Client: The target is the Rieske (2Fe-2S) protein from Saccharicrinis aurantiacus: MIQQIKLPLFILLLFTTLSGCVKDSEDIIPNVPFHAEVLNFETDPNYNQQNPQIIRRDRNGFSIGHYGVVVYKVGAGIVYAFDLMCPYEKSGTSLVQKQDDDNYKCPTCGSTYSVMTQYGSLLEGPSKFALKPYRAEMDGNHLIIAN

My starting minibinder is: GKEEEEEAKRKVKRYLLIILELIFNLDGLYSSFESEEEAEKMGKLIMKVFERILKVFEKYPSLKKFEKEIKKMRDEFKEEYEKKMKEFRKRLNN

This is the structural model for those sequences.
Amino acid sequence: MIQQIKLPLFILLLFTTLSGCVKDSEDIIPNVPFHAEVLNFETDPNYNQQNPQIIRRDRNGFSIGHYGVVVYKVGAGIVYAFDLMCPYEKSGTSLVQKQDDDNYKCPTCGSTYSVMTQYGSLLEGPSKFALKPYRAEMDGNHLIIAN
Amino acid sequence: GKEEEEEAKRKVKRYLLIILELIFNLDGLYSSFESEEEAEKMGKLIMKVFERILKVFEKYPSLKKFEKEIKKMRDEFKEEYEKKMKEFRKRLNN
């Protein structure tokens, strides 16, 4: 599609003419190793009627991430997952919360993040960091989230 | 100050990267029959981020030289987005 190609090219051109670095929030919050399965993610009514959504526990009842993750289905079997912990606050009392526009906001500092990008991108607020992403992939009907 | 202007440049770069990724994701969603609501949310977010860039330009005149091009990109995106969403809604009504 010619219009869609031109628009990304113009954005890329503008990007190359602006100075400065963009920082990501990789490993800003404490690292928590885990391997989680969410059974029947594609078919279970508890999961297949909401996007994005918070998932706190795996099939065995163990916590996913620190205190849960937000999961966004992009389409075509691609899924993003992000820790709910605000990378600015780094506290279990500062988990980002769904807003009316499906962005996620820290109740403590007010930083707001998009989960519709693979990076959990910072939109607004005092944070200098994006949400922490986790590997997420579909295995048949099941969702696998791991760190 | 110089530090505030550099932060404004970083913010604009971050917003441009967000727009770029969302446009690619949205292009994929246009092929998806089941994702009309997600395409609408994503298109609205893209428009919101364009407006955030323009607000940064209002505060920092050294960046305002890009305003005309950003407004052109926003308007072209909006026209294409509205056309695609109309096509989505027709599919749902059939």

Consultant: All structures and outcomes here are model predictions, untested by experiment.

Client: I need a binder at least as good as the starting design. Does the Val12Arg, Ile23Lys, Met73Arg variant clear that bar?

Consultant: No, it is predicted to fall far short, with no reliable binding arrangement. Originally, binder Val12 meets target Leu18, Ile23 meets Leu7, and Met73 meets Leu7, Phe10, Ile11 and Leu14. Placing three charges against this greasy target helix is probably too costly.

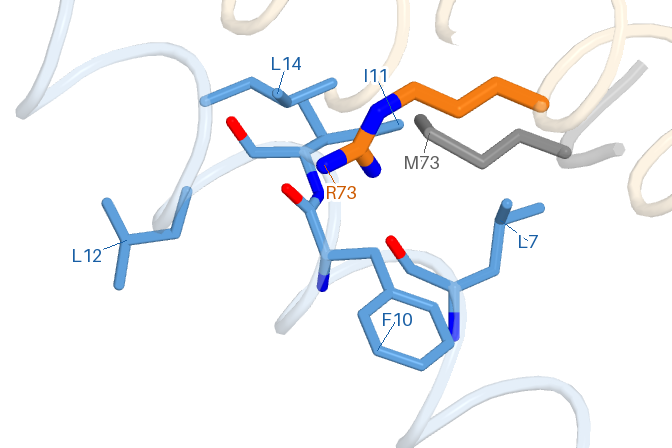
Met73Arg overlaid on the earlier pose near target Leu7, Phe10, Ile11 and Leu14, with the old side chain gray, the new orange and target residues blue. These views use one predicted model apiece and draw its polar contacts as dashes; only those that persist from model to model count as bonds in the text.

Client: Do Arg14Tyr, Leu22Met and Glu69Leu make the binder stickier?

Consultant: No, far less sticky in the prediction, which finds no convincing pose. In the starting design, binder Arg14 hydrogen-bonds to target Leu122's backbone, Leu22 rests against Met116 and Thr117, and Glu69 grazes Phe10. Any of the substitutions could be responsible.

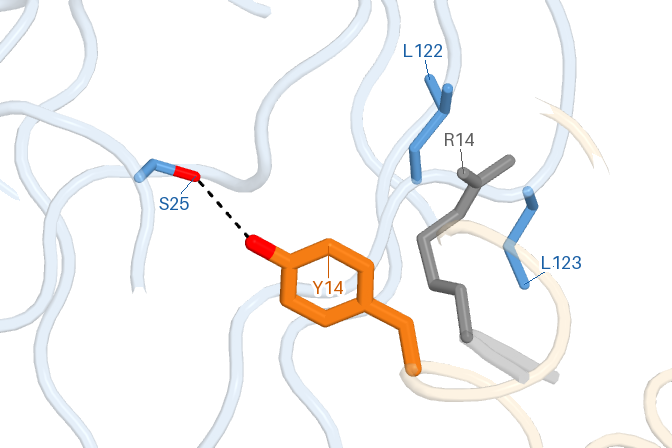
Arg14Tyr beside target Leu122 and Leu123.

Client: Is Ile70Val harmful or helpful to the complex?

Consultant: Neither; it is predicted to be roughly neutral. Both side chains, on the binder's third helix, only brush target Leu14, so losing a methyl group probably costs little. Ile70 stays.

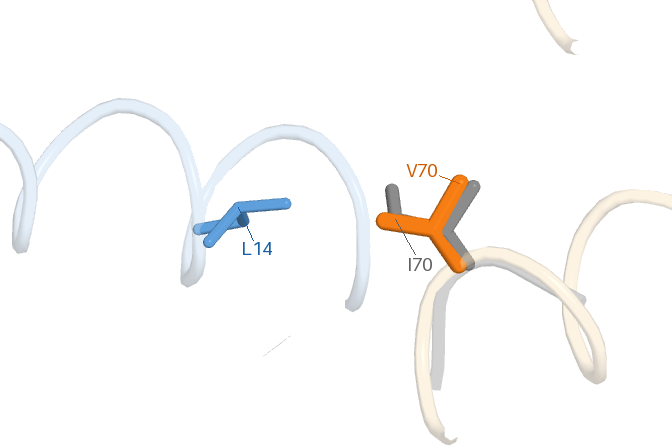
Ile70Val beside target Leu14.

Client: Explain what Lys84Arg does to binding.

Consultant: It leaves predicted binding essentially unchanged. The positive charge remains, and a glancing contact moves from target Met1 to Gln4. Elsewhere, binder Lys11 and Tyr15 gain polar contacts with target Glu124, without evident benefit. Lys84 stays.

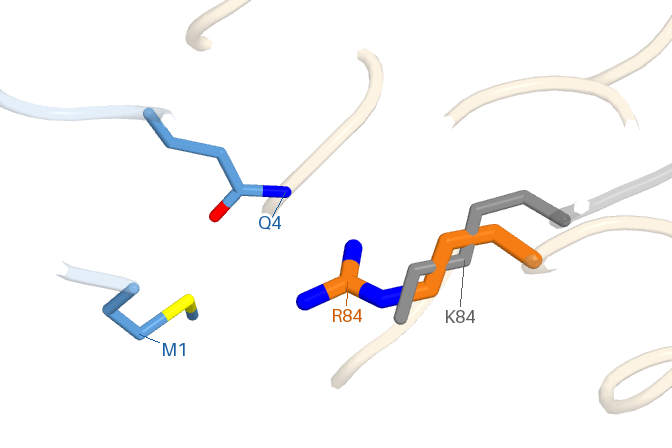
Lys84Arg with target Met1 and Gln4.

Client: Describe how the Leu45Phe variant binds compared with the starting design.

Consultant: It is predicted to bind more tightly, and becomes the current lead. On the binder's second helix, leucine lies against target Met116 and Leu123, whereas phenylalanine meets Ser114 and Met116. The broad ring plausibly covers this patch better, although binder Leu22 loses its contacts with target Met116 and Thr117.

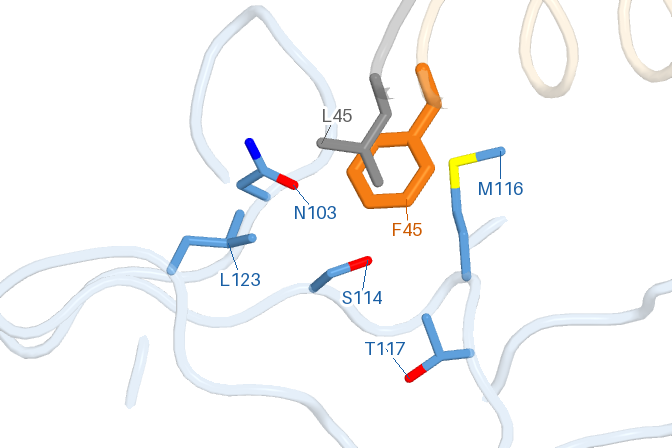
Leu45Phe among target Ser114, Met116, Thr117 and Leu123.

Client: Does a variant with Arg14Pro, Asp27Glu and Phe66Tyr at least match the current lead?

Consultant: No, it is predicted to fall well below it. Binder position 14 loses its hydrogen bond to target Leu122, position 27 its faint touch on Gln4, and position 66 its packing against Leu14 and Leu18. Proline may distort the first helix, and tyrosine's hydroxyl may suit those leucines poorly.

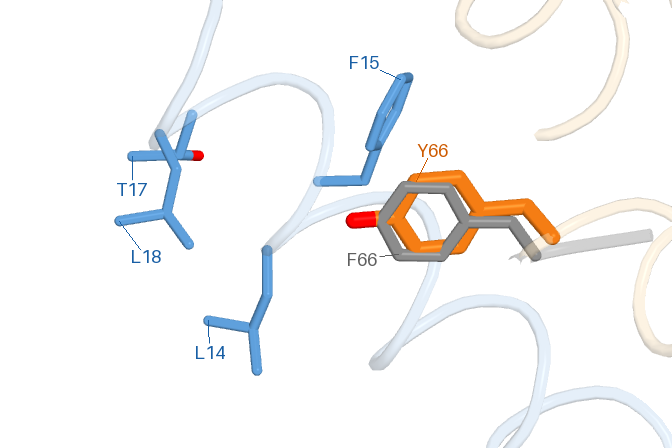
Phe66Tyr near target Leu14, Phe15 and Leu18.

Client: Is the binder stickier with Glu7Ile, Arg14Glu and Ile23Phe?

Consultant: No, the model makes it much less sticky. Binder Ile7 cannot keep the salt bridge to target Lys128, Glu14 scarcely reaches Leu122, and Phe23 gives up Leu7 to graze Gln3. Each substitution removes a contact, so the blame cannot be assigned.

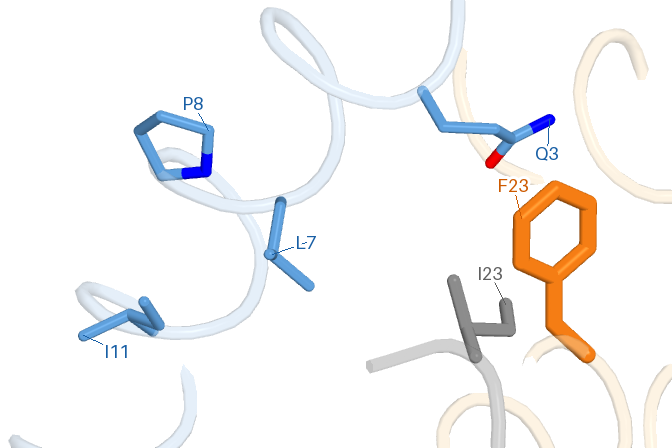
Ile23Phe near target Gln3, Leu7, Pro8 and Ile11.

Client: Are Leu16Arg, Met42Gln and Arg52Phe harmful or helpful?

Consultant: Together they are predicted to be very harmful, and the binder shifts position. Its residue 16 moves from target Ile11 to Thr16, residue 42 trades packing on Met116 for a hydrogen bond to Tyr72, and residue 52 loses both Leu123 and the salt bridge to Glu124. The new contacts apparently cannot compensate.

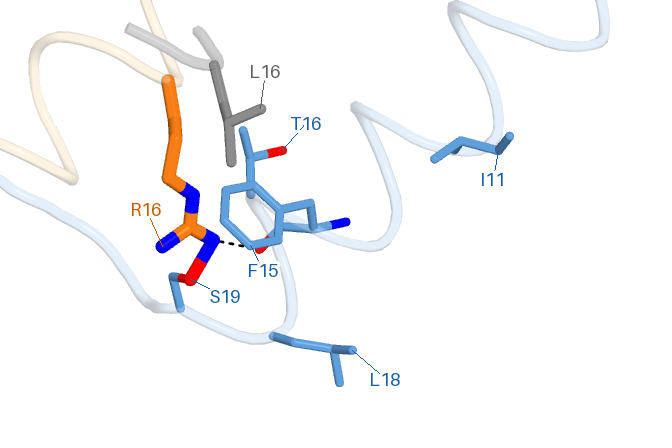
Leu16Arg near target Ile11, Phe15 and Thr16.

Client: What does Glu80Tyr do to binding?

Consultant: Computed binding stays about the same. The binder's glutamate only skims target Gln3, and tyrosine finds no lasting partner, which suggests a peripheral position. Glu80 stays.

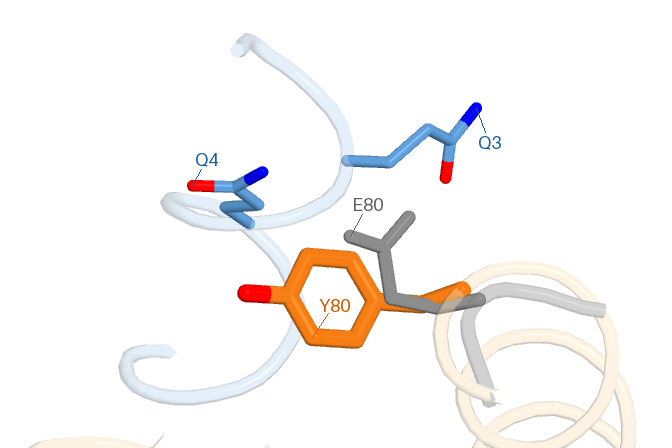
Glu80Tyr near target Gln3 and Gln4.

Client: How does the Glu7Ser, Arg10Gln, Glu21Leu variant compare with the current lead?

Consultant: It is expected to bind about as well, and is not carried forward. The binder loses Glu7's salt bridge to target Lys128, but also Arg10's like charge near that lysine. Binder Leu21 keeps target Tyr119 while losing Thr117 and a hydrogen bond to Gln118's backbone. Losses and gains may cancel.

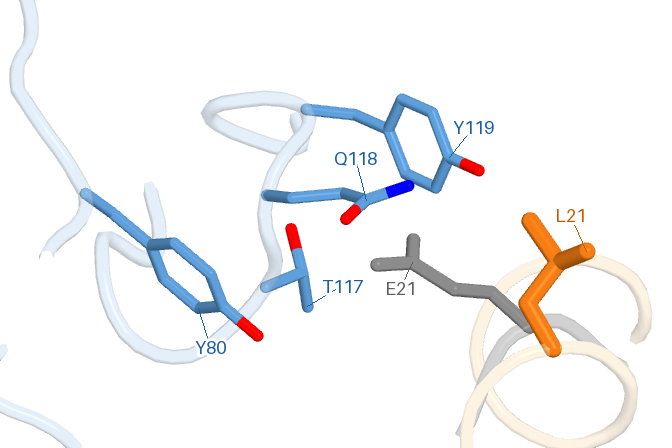
Glu21Leu with target Thr117, Gln118 and Tyr119.

Client: Does the Glu21Trp, Ile23Leu, Glu38Gln variant meet the current lead's standard?

Consultant: Yes, it is predicted to surpass it, and becomes the current lead with all three substitutions. Binder Trp21 gives up glutamate's backbone hydrogen bond but spreads across the target's Thr117, Gln118 and Tyr119 loop. Binder Leu23 adds target Pro8 to the existing Leu7 contact.

Binder Gln38 loses a hydrogen bond to target Asn51, keeps one to Tyr72, and gains others to the Lys73 and Val74 backbone. Its amide can both donate and accept hydrogen bonds, which may suit that strand. No single substitution can be credited.

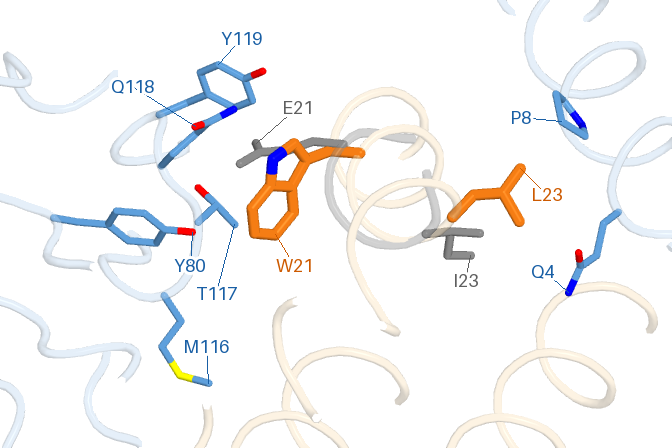
Glu21Trp and Ile23Leu with target Pro8, Thr117, Gln118 and Tyr119.

Client: Does Gln38Asn make the binder stickier?

Consultant: No, it is modelled as less sticky. Binder Gln38 bonds to target Tyr72 and the neighbouring backbone, whereas asparagine only brushes Asn51 and Lys73. The same amide, one carbon shorter, probably cannot reach its partners.

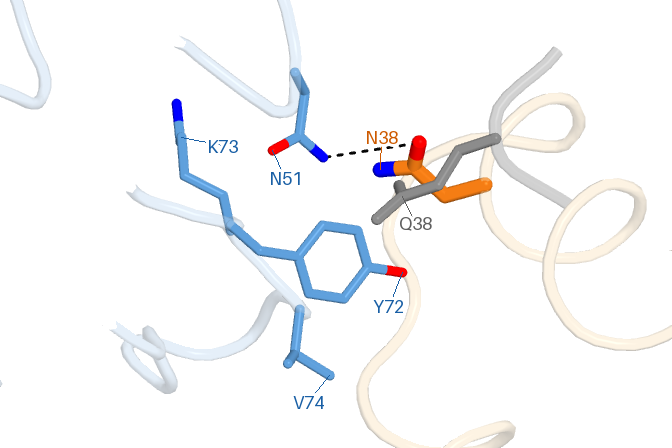
Gln38Asn with target Asn51, Tyr72, Lys73 and Val74.

Client: Would Arg52Ile harm or help the complex?

Consultant: It is predicted to do severe harm, leaving no dependable pose. Binder Arg52 lies against target Leu123 and forms a salt bridge with Glu124. Isoleucine has neither the length nor the charge, suggesting that this pairing helps anchor the second helix.

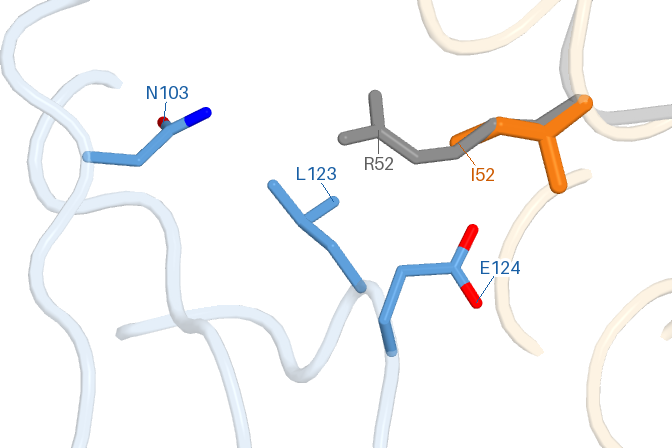
Arg52Ile overlaid on the earlier pose beside target Leu123 and Glu124.

Client: Explain the effect of Val12Trp, Leu23Phe and Gln38His.

Consultant: They greatly impair predicted binding, and no credible arrangement emerges. In the current lead, binder Val12 touches target Leu18, Leu23 meets Leu7 and Pro8, and Gln38 bonds to the Tyr72 strand. Rings might crowd these sites or misplace hydrogen bonds, but their separate effects are unknown.

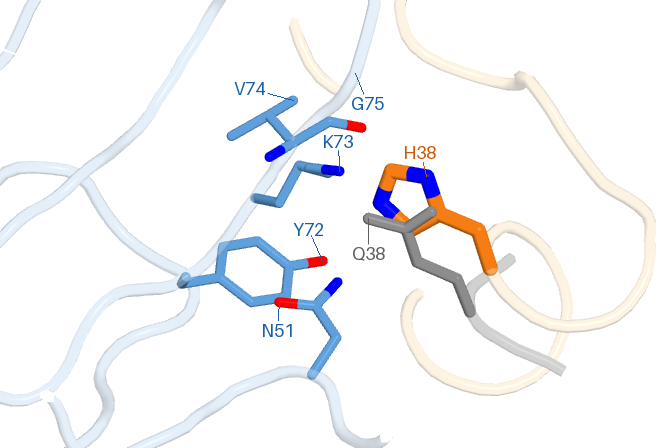
Gln38His overlaid on the earlier pose near target Tyr72, Lys73 and Val74.

Client: How does the Met42Lys variant bind relative to the current lead?

Consultant: Far more weakly, according to the model. Like methionine, the binder's lysine lies against target Met116, and it adds a hydrogen bond to Val74's backbone. However, binder Gln38 loses its bonds to target Tyr72 and Val74. Lysine may compete with that glutamine while bringing a charge into a partly nonpolar site.

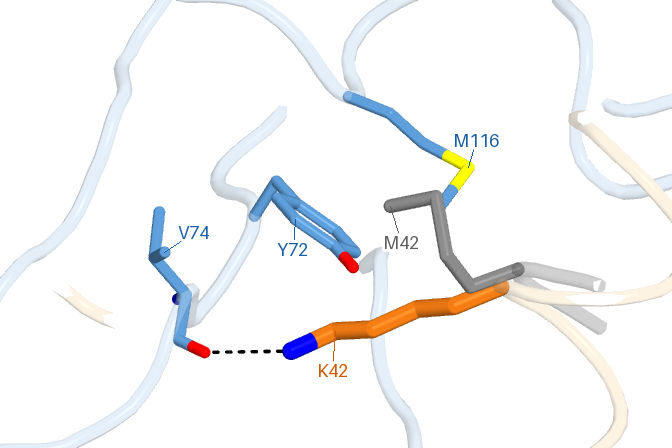
Met42Lys among target Tyr72, Val74 and Met116.

Client: Is the Leu23Trp, Arg52Leu, Glu69Val variant at least as good as the current lead?

Consultant: No, it is predicted to fall far short. Binder Trp23 keeps target Leu7 and Pro8 and adds Gln4, while Val69 touches Phe10 as glutamate does. Binder Leu52 contacts target Leu123 and Glu124 but cannot form the salt bridge. That loss fits the Arg52Ile result, although the other substitutions may contribute.

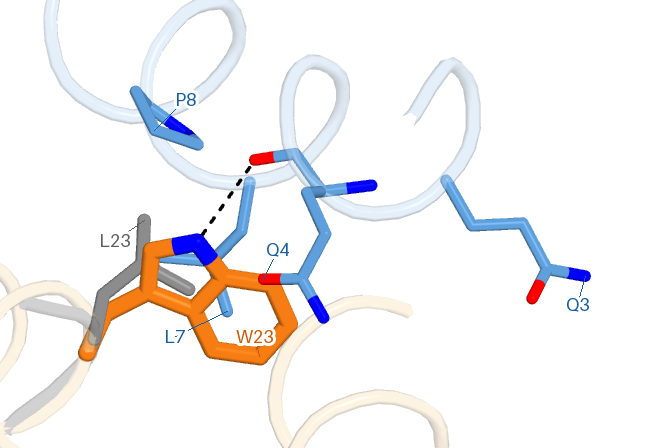
Leu23Trp with target Gln4, Leu7 and Pro8.

Client: Which design is best overall?

Consultant: The one carrying Leu45Phe, Glu21Trp, Ile23Leu and Glu38Gln, which has a confidently modelled interface and is predicted to bind far better than the starting design: GKEEEEEAKRKVKRYLLIILWLLFNLDGLYSSFESEEQAEKMGKFIMKVFERILKVFEKYPSLKKFEKEIKKMRDEFKEEYEKKMKEFRKRLNN

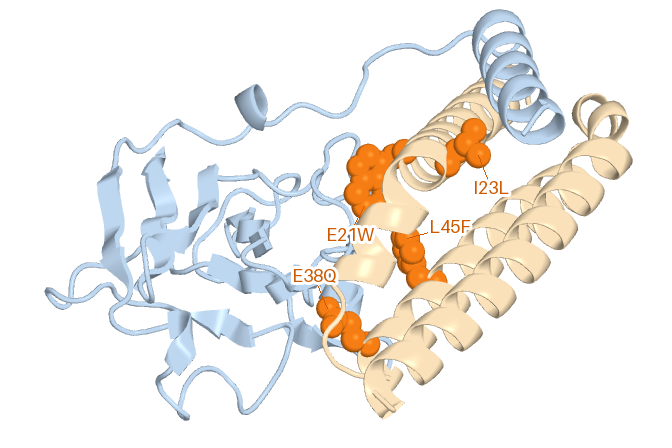
The final complex, with the target pale blue, the binder pale orange and side chains that differ from the start as orange spheres.

Client: What does this target want from a binder?

Consultant: The predictions favor nonpolar side chains along the target helix from Leu7 to Leu18, supplied by binder Val12, Leu16, Leu17, Leu20, Leu23, Phe66 and Met73. They also favor phenylalanine at binder position 45 and methionine at 42, both against target Met116. Binder Trp21 fits the adjoining loop, though its individual benefit is unproven.

The clearest polar preferences are binder Gln38, long enough to reach the target's Tyr72 strand, and Arg52, paired with target Glu124. Binder positions 70, 80 and 84 tolerate the substitutions tried.

The predictions argue against shortening Gln38, making position 52 nonpolar, or putting lysine at 42. With less certainty, since these changes come only in combinations, they also discourage replacing binder Arg14, placing aromatic rings at 23, and adding charges against the target's greasy helix.